Editing a minibinder against an ArsR family transcriptional regulator

The target is a bacterial transcriptional regulator of the ArsR family, a group of helix-turn-helix DNA-binding proteins. The binder is a miniprotein of 86 residues.

Target sequence: MNQLINLFKAFSDLNRLRVLAALSQHEELCACQITELLAITPASVSRHMNILISAHLVESRKEGRWVYYRLNRQNKQVNELVNWVMREFENDPAATETKERMAEILQYTPESLCQKQRQTSCSHKK

Starting binder sequence: SREEIEKFAKEFIKYAKENYGVDVYFDYDDEDPNVVGFYDEEGNAAYVQLKEDGSVLIVNAWIGDKKEAEYEEVDFEEYYEIFTAN

This is the structural model for those sequences.
Amino acid sequence: MNQLINLFKAFSDLNRLRVLAALSQHEELCACQITELLAITPASVSRHMNILISAHLVESRKEGRWVYYRLNRQNKQVNELVNWVMREFENDPAATETKERMAEILQYTPESLCQKQRQTSCSHKK
Amino acid sequence: SREEIEKFAKEFIKYAKENYGVDVYFDYDDEDPNVVGFYDEEGNAAYVQLKEDGSVLIVNAWIGDKKEAEYEEVDFEEYYEIFTAN
């Protein structure tokens, strides 16, 4: 599999750029914080994160029942590319929106966000 | 293809209803026609992807647990366990 192609495919989506920007500014985020940031379905968040992980841009860890994500900083050349992409992304209004959304989101604990999101998904229990 | 992942989704939904009495819903991914998201009213969520090599990947949306198997070897009980993982 061609790693370079996978890297460029991983960058080629606005939501994934917003995730990378958020992880560049905040060392580690949980799936629920990313879900709140992107305002898309949890399944869609999970797919985007798997694309980033498969491209080796992001790594995950599990703590208790929650998954957390951080940038993969193992490869210097990839880090330089990520840094360049993030600098270019800062020219887009979406980058400012992402910073503002993250400032709001970080006022809540990851646990409270995860609990709220799971309860909202099941609001019409049969 | 979209037709193939839809067939998988309908079979999985039928399995969940018949074996657990649970209504599972799916929607399409905006970008990948081989991906669906599964949801139920209990708050479970996962995505499922039919890969080009014919394997089926499921990933839990909340805790990242995952399973992959060739389409013909998919065990719906194992996939349901990933879908409901917590």

The site on the target includes a helix bearing Pro42, Ala43, Ser46, Arg47 and Asn50, a strand-and-loop region around Lys62 and Arg65, and Gln117 and Arg118 in a helix near the C-terminus. It thus combines small side chains with long, positively charged ones.

All structures and binding outcomes here are computer predictions, not measurements. Each candidate carries an edit to the binder and is compared with the parent, the best design up to that point.

Candidate 1. The edit p.Glu41Ser shortens a binder loop residue that rests against the target's Lys126. Predicted affinity is essentially unchanged, and the parent stays. Serine only grazes the target's Cys122, so the contact with Lys126 appears to be worth little.

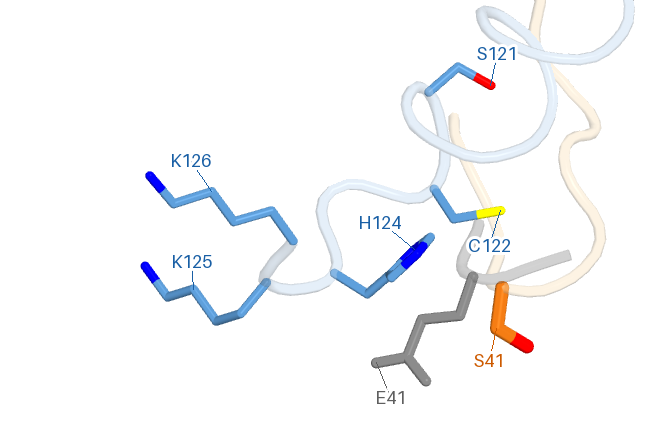
The p.Glu41Ser site beside target Ser121, Cys122 and Lys126, with the old side chain gray, the new one orange and target residues blue. Dashes in these pictures mark polar contacts in a single prediction; the description keeps to bonds found in a majority of the models.

Candidate 2. The binder's last residue, which brushes the target's Arg65 and Arg118, is changed by p.Asn86Ser. The calculation strongly disfavors this edit, and it is dropped. The binder can no longer be placed on the target with confidence, an effect that such light contacts do not explain.

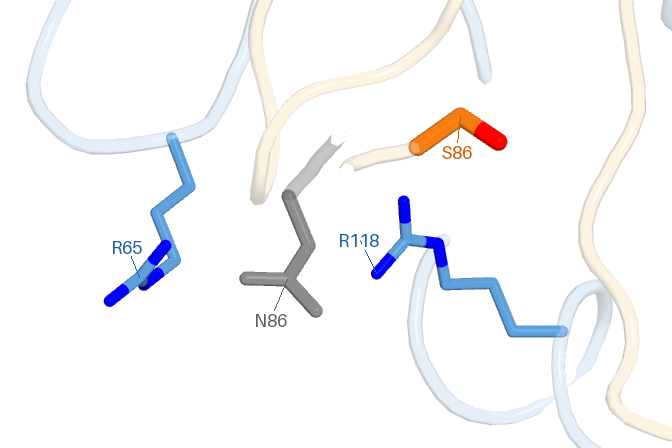
The p.Asn86Ser site near target Arg65 and Arg118, with the candidate laid onto the parent's pose.

Candidate 3. In p.Ile63Thr, a loop isoleucine lying against the target's Arg65 becomes smaller and more polar. Predicted affinity increases greatly, and this candidate becomes the parent. Threonine packs against the target's Lys62, while binder Trp62 gains contact with target Trp66. New hydrogen bonds join binder Asn44 to target Arg118 and binder Tyr39 to the backbone of target Ala43. A compact, polar side chain probably lets the loop settle better among these charged residues.

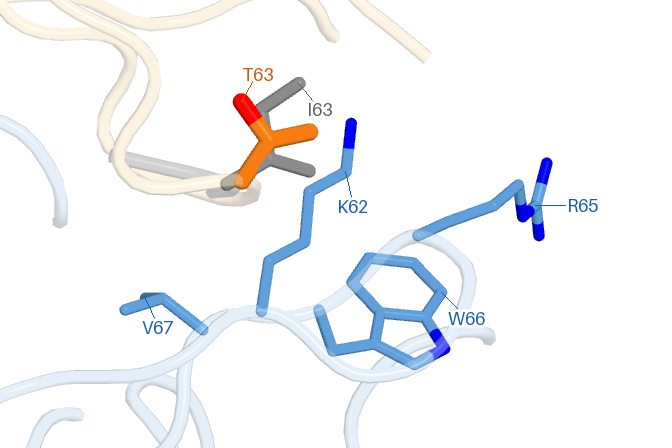
The p.Ile63Thr site with target Lys62, Arg65, Trp66 and Val67.

Candidate 4. Binder Glu31 forms a salt bridge with the target's Arg47 but also lies near the like-charged Asp13; p.Glu31Leu removes its charge. Predicted affinity decreases, so glutamate is kept. Leucine makes only glancing contact with target Asp13, Arg47 and His48, and the bond from binder Tyr39 to target Ala43 disappears. The salt bridge seems to be worth more than relief from the repulsion.

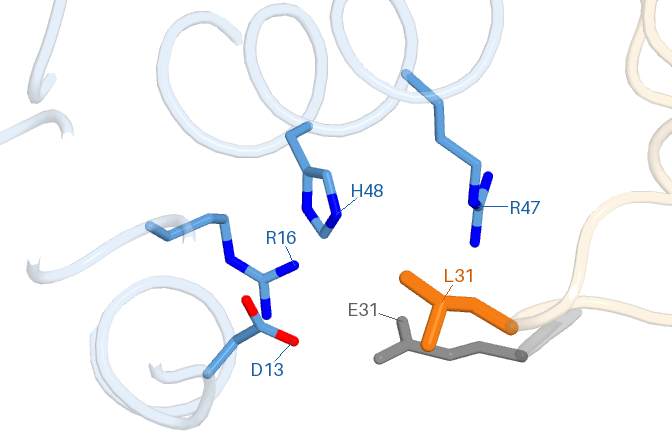
The p.Glu31Leu site with target Asp13, Arg16, Arg47 and His48.

Candidate 5. The edit p.Tyr47Phe takes the hydroxyl from a binder strand residue that lies across the target's Ala43, Ser46, Arg47 and Asn50 and hydrogen-bonds to Asn50. It is favored by the calculation and carried forward. Phenylalanine retains the packing, although the bond to Asn50 goes, as does that from binder Tyr39 to target Ala43. The ring evidently matters most, and the hydroxyl may not have repaid the cost of shedding its water.

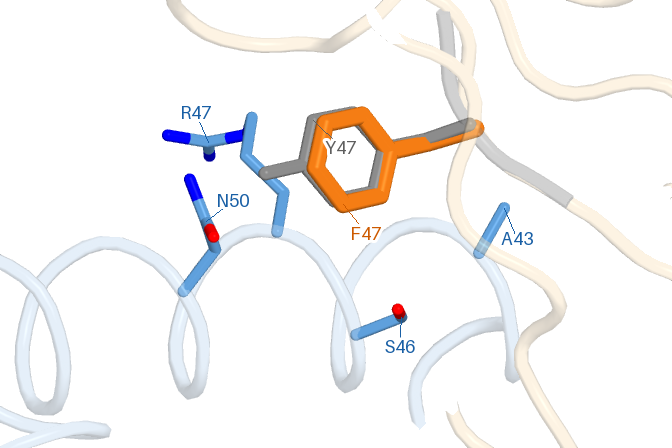
The p.Tyr47Phe site with target Ala43, Ser46, Arg47 and Asn50.

Candidate 6. Next to that ring, p.Ala46Gln enlarges a binder residue that just reaches the target's Ala43. A large decrease in predicted affinity follows, and the parent stands. Glutamine finds no stable partner on the target. Binder Tyr39 loses its hydrogen bond to target Thr41, and binder Thr63 leaves target Lys62, suggesting that the extra bulk disturbs how the binder sits.

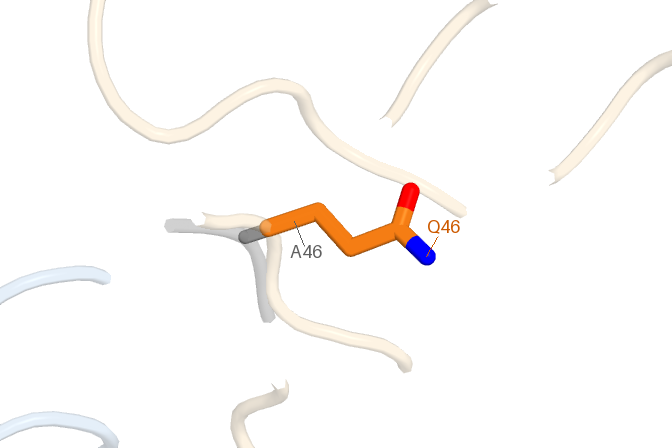
The p.Ala46Gln site, with the parent laid onto the candidate's pose and no target residue close enough to draw.

Candidate 7. The edit p.Glu70Pro falls in the binder's fifth strand, at a residue with no lasting target contact. Predicted affinity increases, making this the new parent. Proline does not engage the target either, but the polar contacts elsewhere rearrange. Binder Asp29 and Glu31 release target Arg47, which now takes a salt bridge from binder Asp32 and a hydrogen bond from binder Gln49. Glu31 pairs instead with target Arg16. The effect is presumably indirect, perhaps arising from proline's restriction of the backbone.

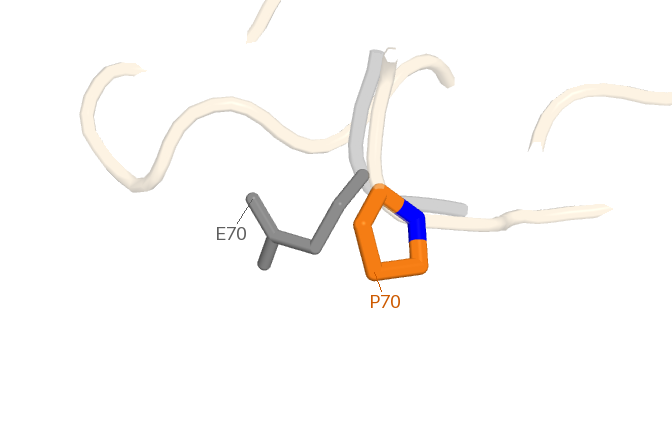
The p.Glu70Pro site, with no target residue close enough to draw.

Candidate 8. With p.Glu41Lys, the charge is reversed at a binder residue that now only skims the target's Cys122. The calculation shows no real preference, and glutamate stays. Lysine makes no persistent contact, so the sign of the charge here seems unimportant.

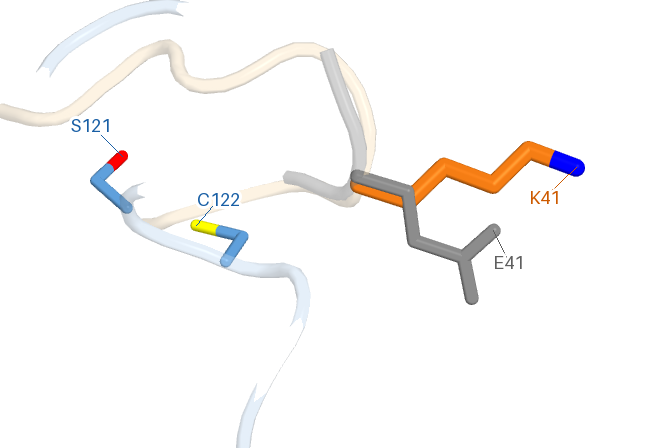
The p.Glu41Lys site near target Ser121 and Cys122.

Candidate 9. Binder Thr63, which sits against the target's Lys62 and Arg65, is lengthened by p.Thr63Gln. Predicted affinity decreases sharply, and threonine is retained. The binder adopts a different pose, in which glutamine merely brushes target Ser60. Polarity alone is apparently insufficient: threonine outperforms both isoleucine and glutamine, pointing to a need for small size.

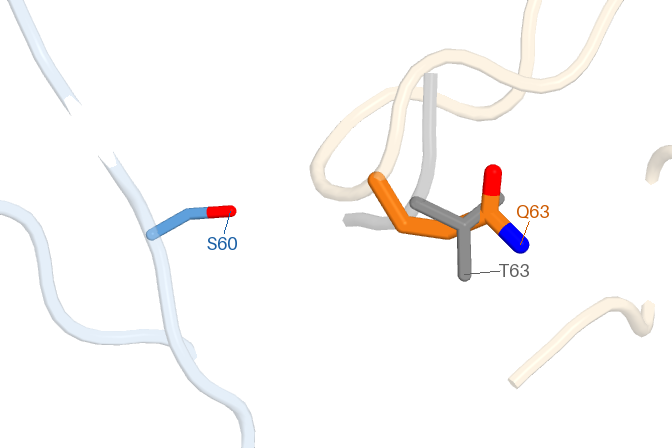
The p.Thr63Gln site near target Ser60, with the parent laid onto the candidate's pose.

Candidate 10. The edit p.Phe47Leu replaces the binder ring covering the target's Ser46, Arg47 and Asn50 with an aliphatic side chain. The candidate is disfavored by the calculation and set aside. Leucine contacts Ser46 and Arg47 but misses Asn50. The polar network also reverts, with binder Asp29 and Glu31 back on target Arg47 in place of Asp32 and Gln49. Leucine probably covers too little of the helix.

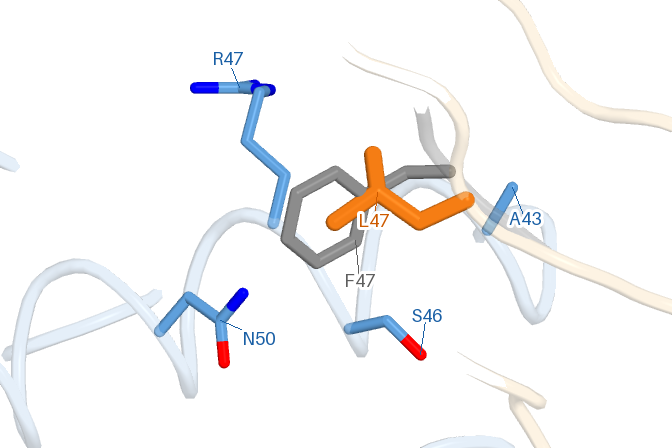
The p.Phe47Leu site with target Ala43, Ser46, Arg47 and Asn50.

Candidate 11. In p.Asp32Trp, a large aromatic group replaces the binder aspartate paired with the target's Arg47. Predicted affinity decreases, and the edit is not kept. Tryptophan packs against target Arg47, His48 and Ile51, and binder Tyr39 gains contact with target Thr41 and Ala43. These additions seem not to offset losing the salt bridge and a hydrogen bond from the backbone of binder Ala85 to target Arg118.

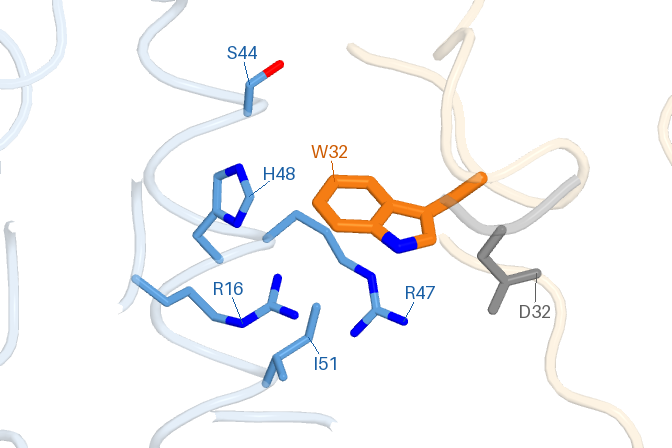
The p.Asp32Trp site with target Arg16, Ser44, Arg47, His48 and Ile51.

Candidate 12. The edit p.Glu41Ile puts a hydrophobic residue where the binder lightly touches the target's Cys122. The calculation is indifferent, so the parent remains. Isoleucine only grazes target Ser121 and probably buries too little surface to matter.

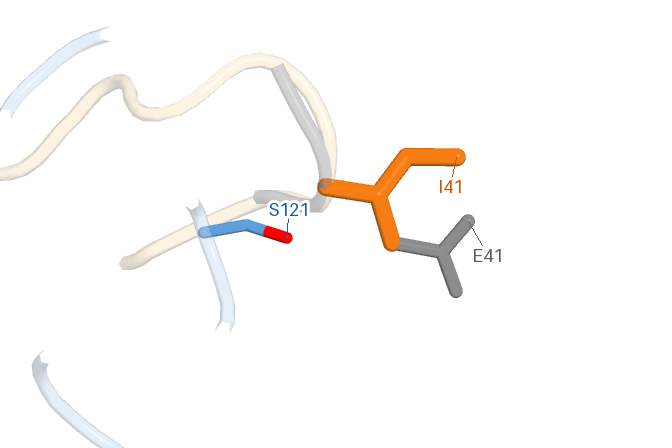
The p.Glu41Ile site near target Ser121.

Candidate 13. The same glutamate, at the fringe of the target's Cys122, gives way to a ring in p.Glu41Tyr. Predicted affinity holds level, and the edit is left behind. Tyrosine skims target Cys122, Ser123 and Lys126, while binder Tyr39 picks up target Thr41 and Ala43. Added contacts need not improve a prediction.

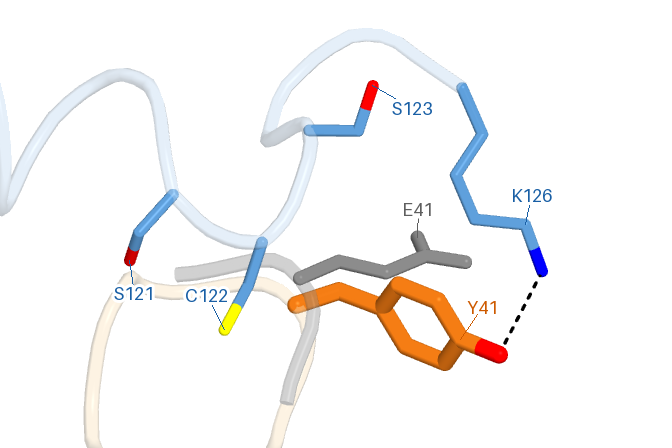
The p.Glu41Tyr site with target Ser121, Cys122, Ser123 and Lys126.

Candidate 14. With p.Phe47Val, a short, branched residue replaces the binder ring on the target's Ser46, Arg47 and Asn50. The calculation disfavors it heavily, and phenylalanine stays. Valine reaches only target Ala43 and Ser46, and the polar network reverts as it does with leucine. The decline from phenylalanine through leucine to valine suggests that this position needs a broad surface.

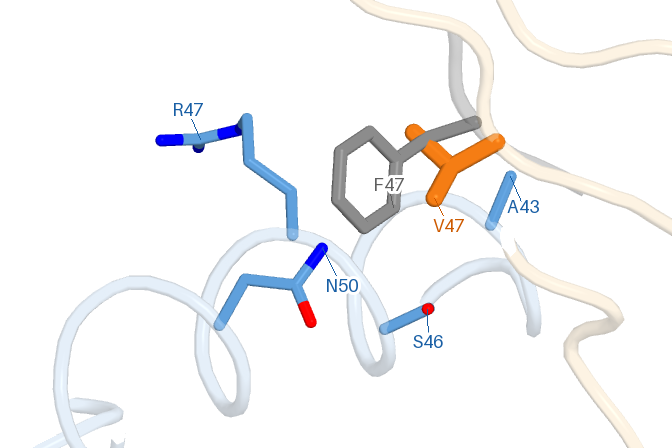
The p.Phe47Val site with target Ala43, Ser46, Arg47 and Asn50.

Candidate 15. Binder Ala61 rests on the target's Pro42, and p.Ala61Phe adds a ring to it. Predicted affinity decreases steeply, leaving the parent in place. Phenylalanine contacts target Ala31, Pro42 and Val45, but binder Glu31, Asp32 and Gln49 lose their bonds to the target's arginines as binder Asp29 moves onto target Ser44 and Arg47. The ring may wedge the binder out of its preferred position.

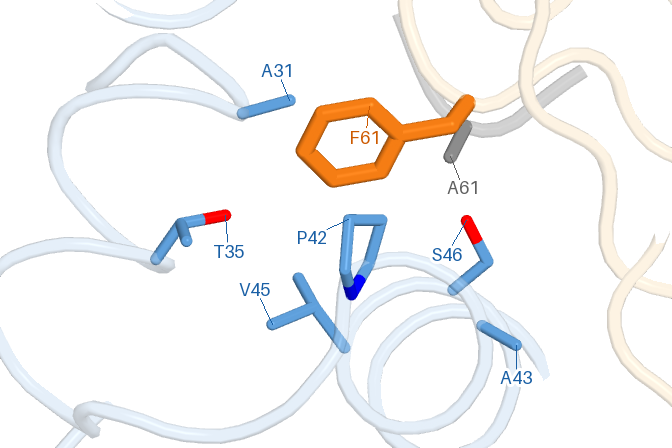
The p.Ala61Phe site with target Ala31, Pro42, Val45 and neighboring residues.

Candidate 16. The edit p.Glu41Ala trims the binder side chain that brushes the target's Cys122 to a methyl group. No appreciable change in affinity is predicted, and the parent is kept. Alanine has no regular target contact, further evidence that this side chain is dispensable.

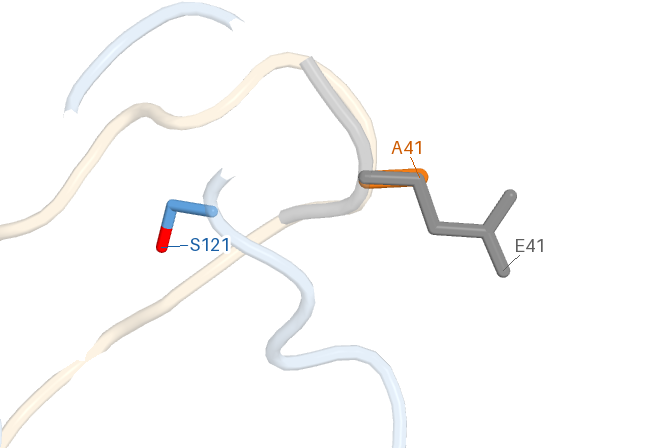
The p.Glu41Ala site near target Ser121.

Candidate 17. In the same binder loop, p.Glu42Arg reverses a charge in faint contact with the target's Arg118. The edit is neither favored nor disfavored by the calculation and is not adopted. Arginine touches Arg118 just as lightly, probably too loosely for repulsion to matter.

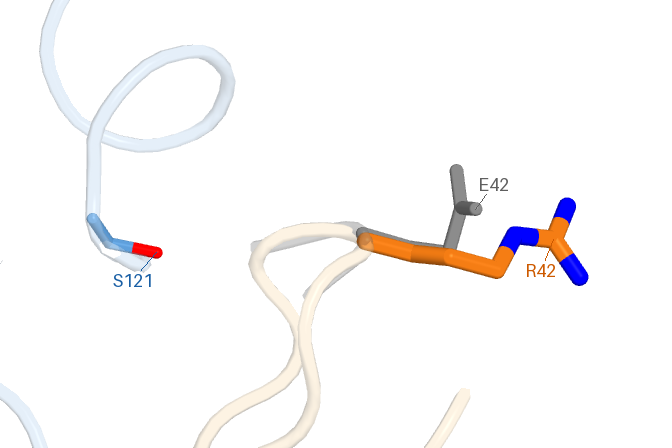
The p.Glu42Arg site near target Ser121.

Candidate 18. The edit p.Val59Gln places an amide on the binder's fourth strand, where valine just meets the target's Ser46. Predicted affinity decreases, so valine is retained. Glutamine hydrogen-bonds to target Ser46 and Asn50, but the polar network returns to its earlier arrangement around binder Asp29. The new bonds apparently do not compensate for that shift.

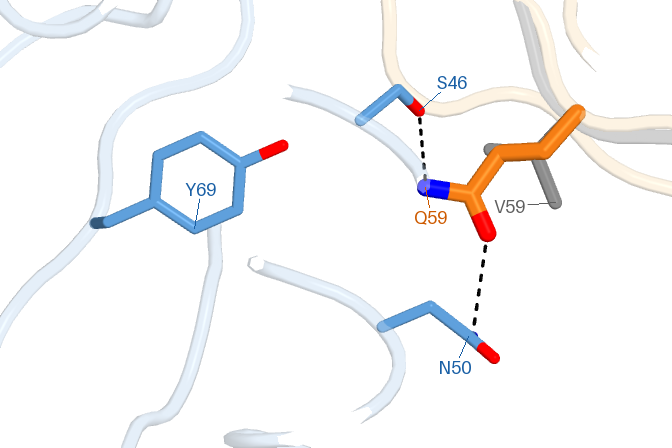
The p.Val59Gln site with target Ser46, Asn50 and Tyr69.

The best design overall is candidate 7, carrying p.Tyr47Phe + p.Ile63Thr + p.Glu70Pro. Its interface is modelled with confidence, and its predicted affinity is far above that of the starting binder.

Final binder sequence: SREEIEKFAKEFIKYAKENYGVDVYFDYDDEDPNVVGFYDEEGNAAFVQLKEDGSVLIVNAWTGDKKEAPYEEVDFEEYYEIFTAN

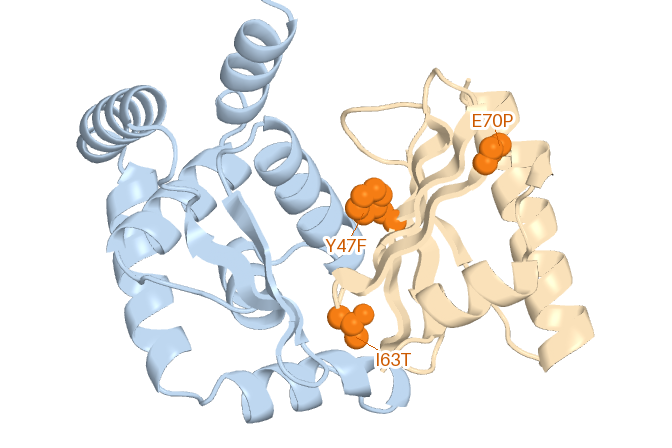
The final complex, with the target pale blue, the binder pale orange and the side chains that differ from the start as orange spheres.

For this target, the predictions favor an aromatic ring at binder position 47, preferably phenylalanine, across target Ser46, Arg47 and Asn50. They favor acidic residues at binder positions 31 and 32, pairing with target Arg16 and Arg47, an arrangement that appears with proline at position 70 and is supported by binder Gln49. At binder position 63 they prefer a compact threonine against target Lys62 and Arg65. Beside it, binder Trp62 packs on target Pro42, Trp66, Gln117 and Arg118 and makes a backbone hydrogen bond with Val67, while binder Asp65 pairs with target Lys62, although neither binder residue is tested by an edit.

The calculation also favors keeping alanine at binder positions 46 and 61, valine at 59 and, for unclear reasons, asparagine at 86. Position 41 tolerates every replacement tried, and position 42 accepts a charge reversal. The edits it disfavors are chiefly those that shrink the central ring, exchange a salt bridge for a hydrophobic side chain, or add bulk where small residues meet the target.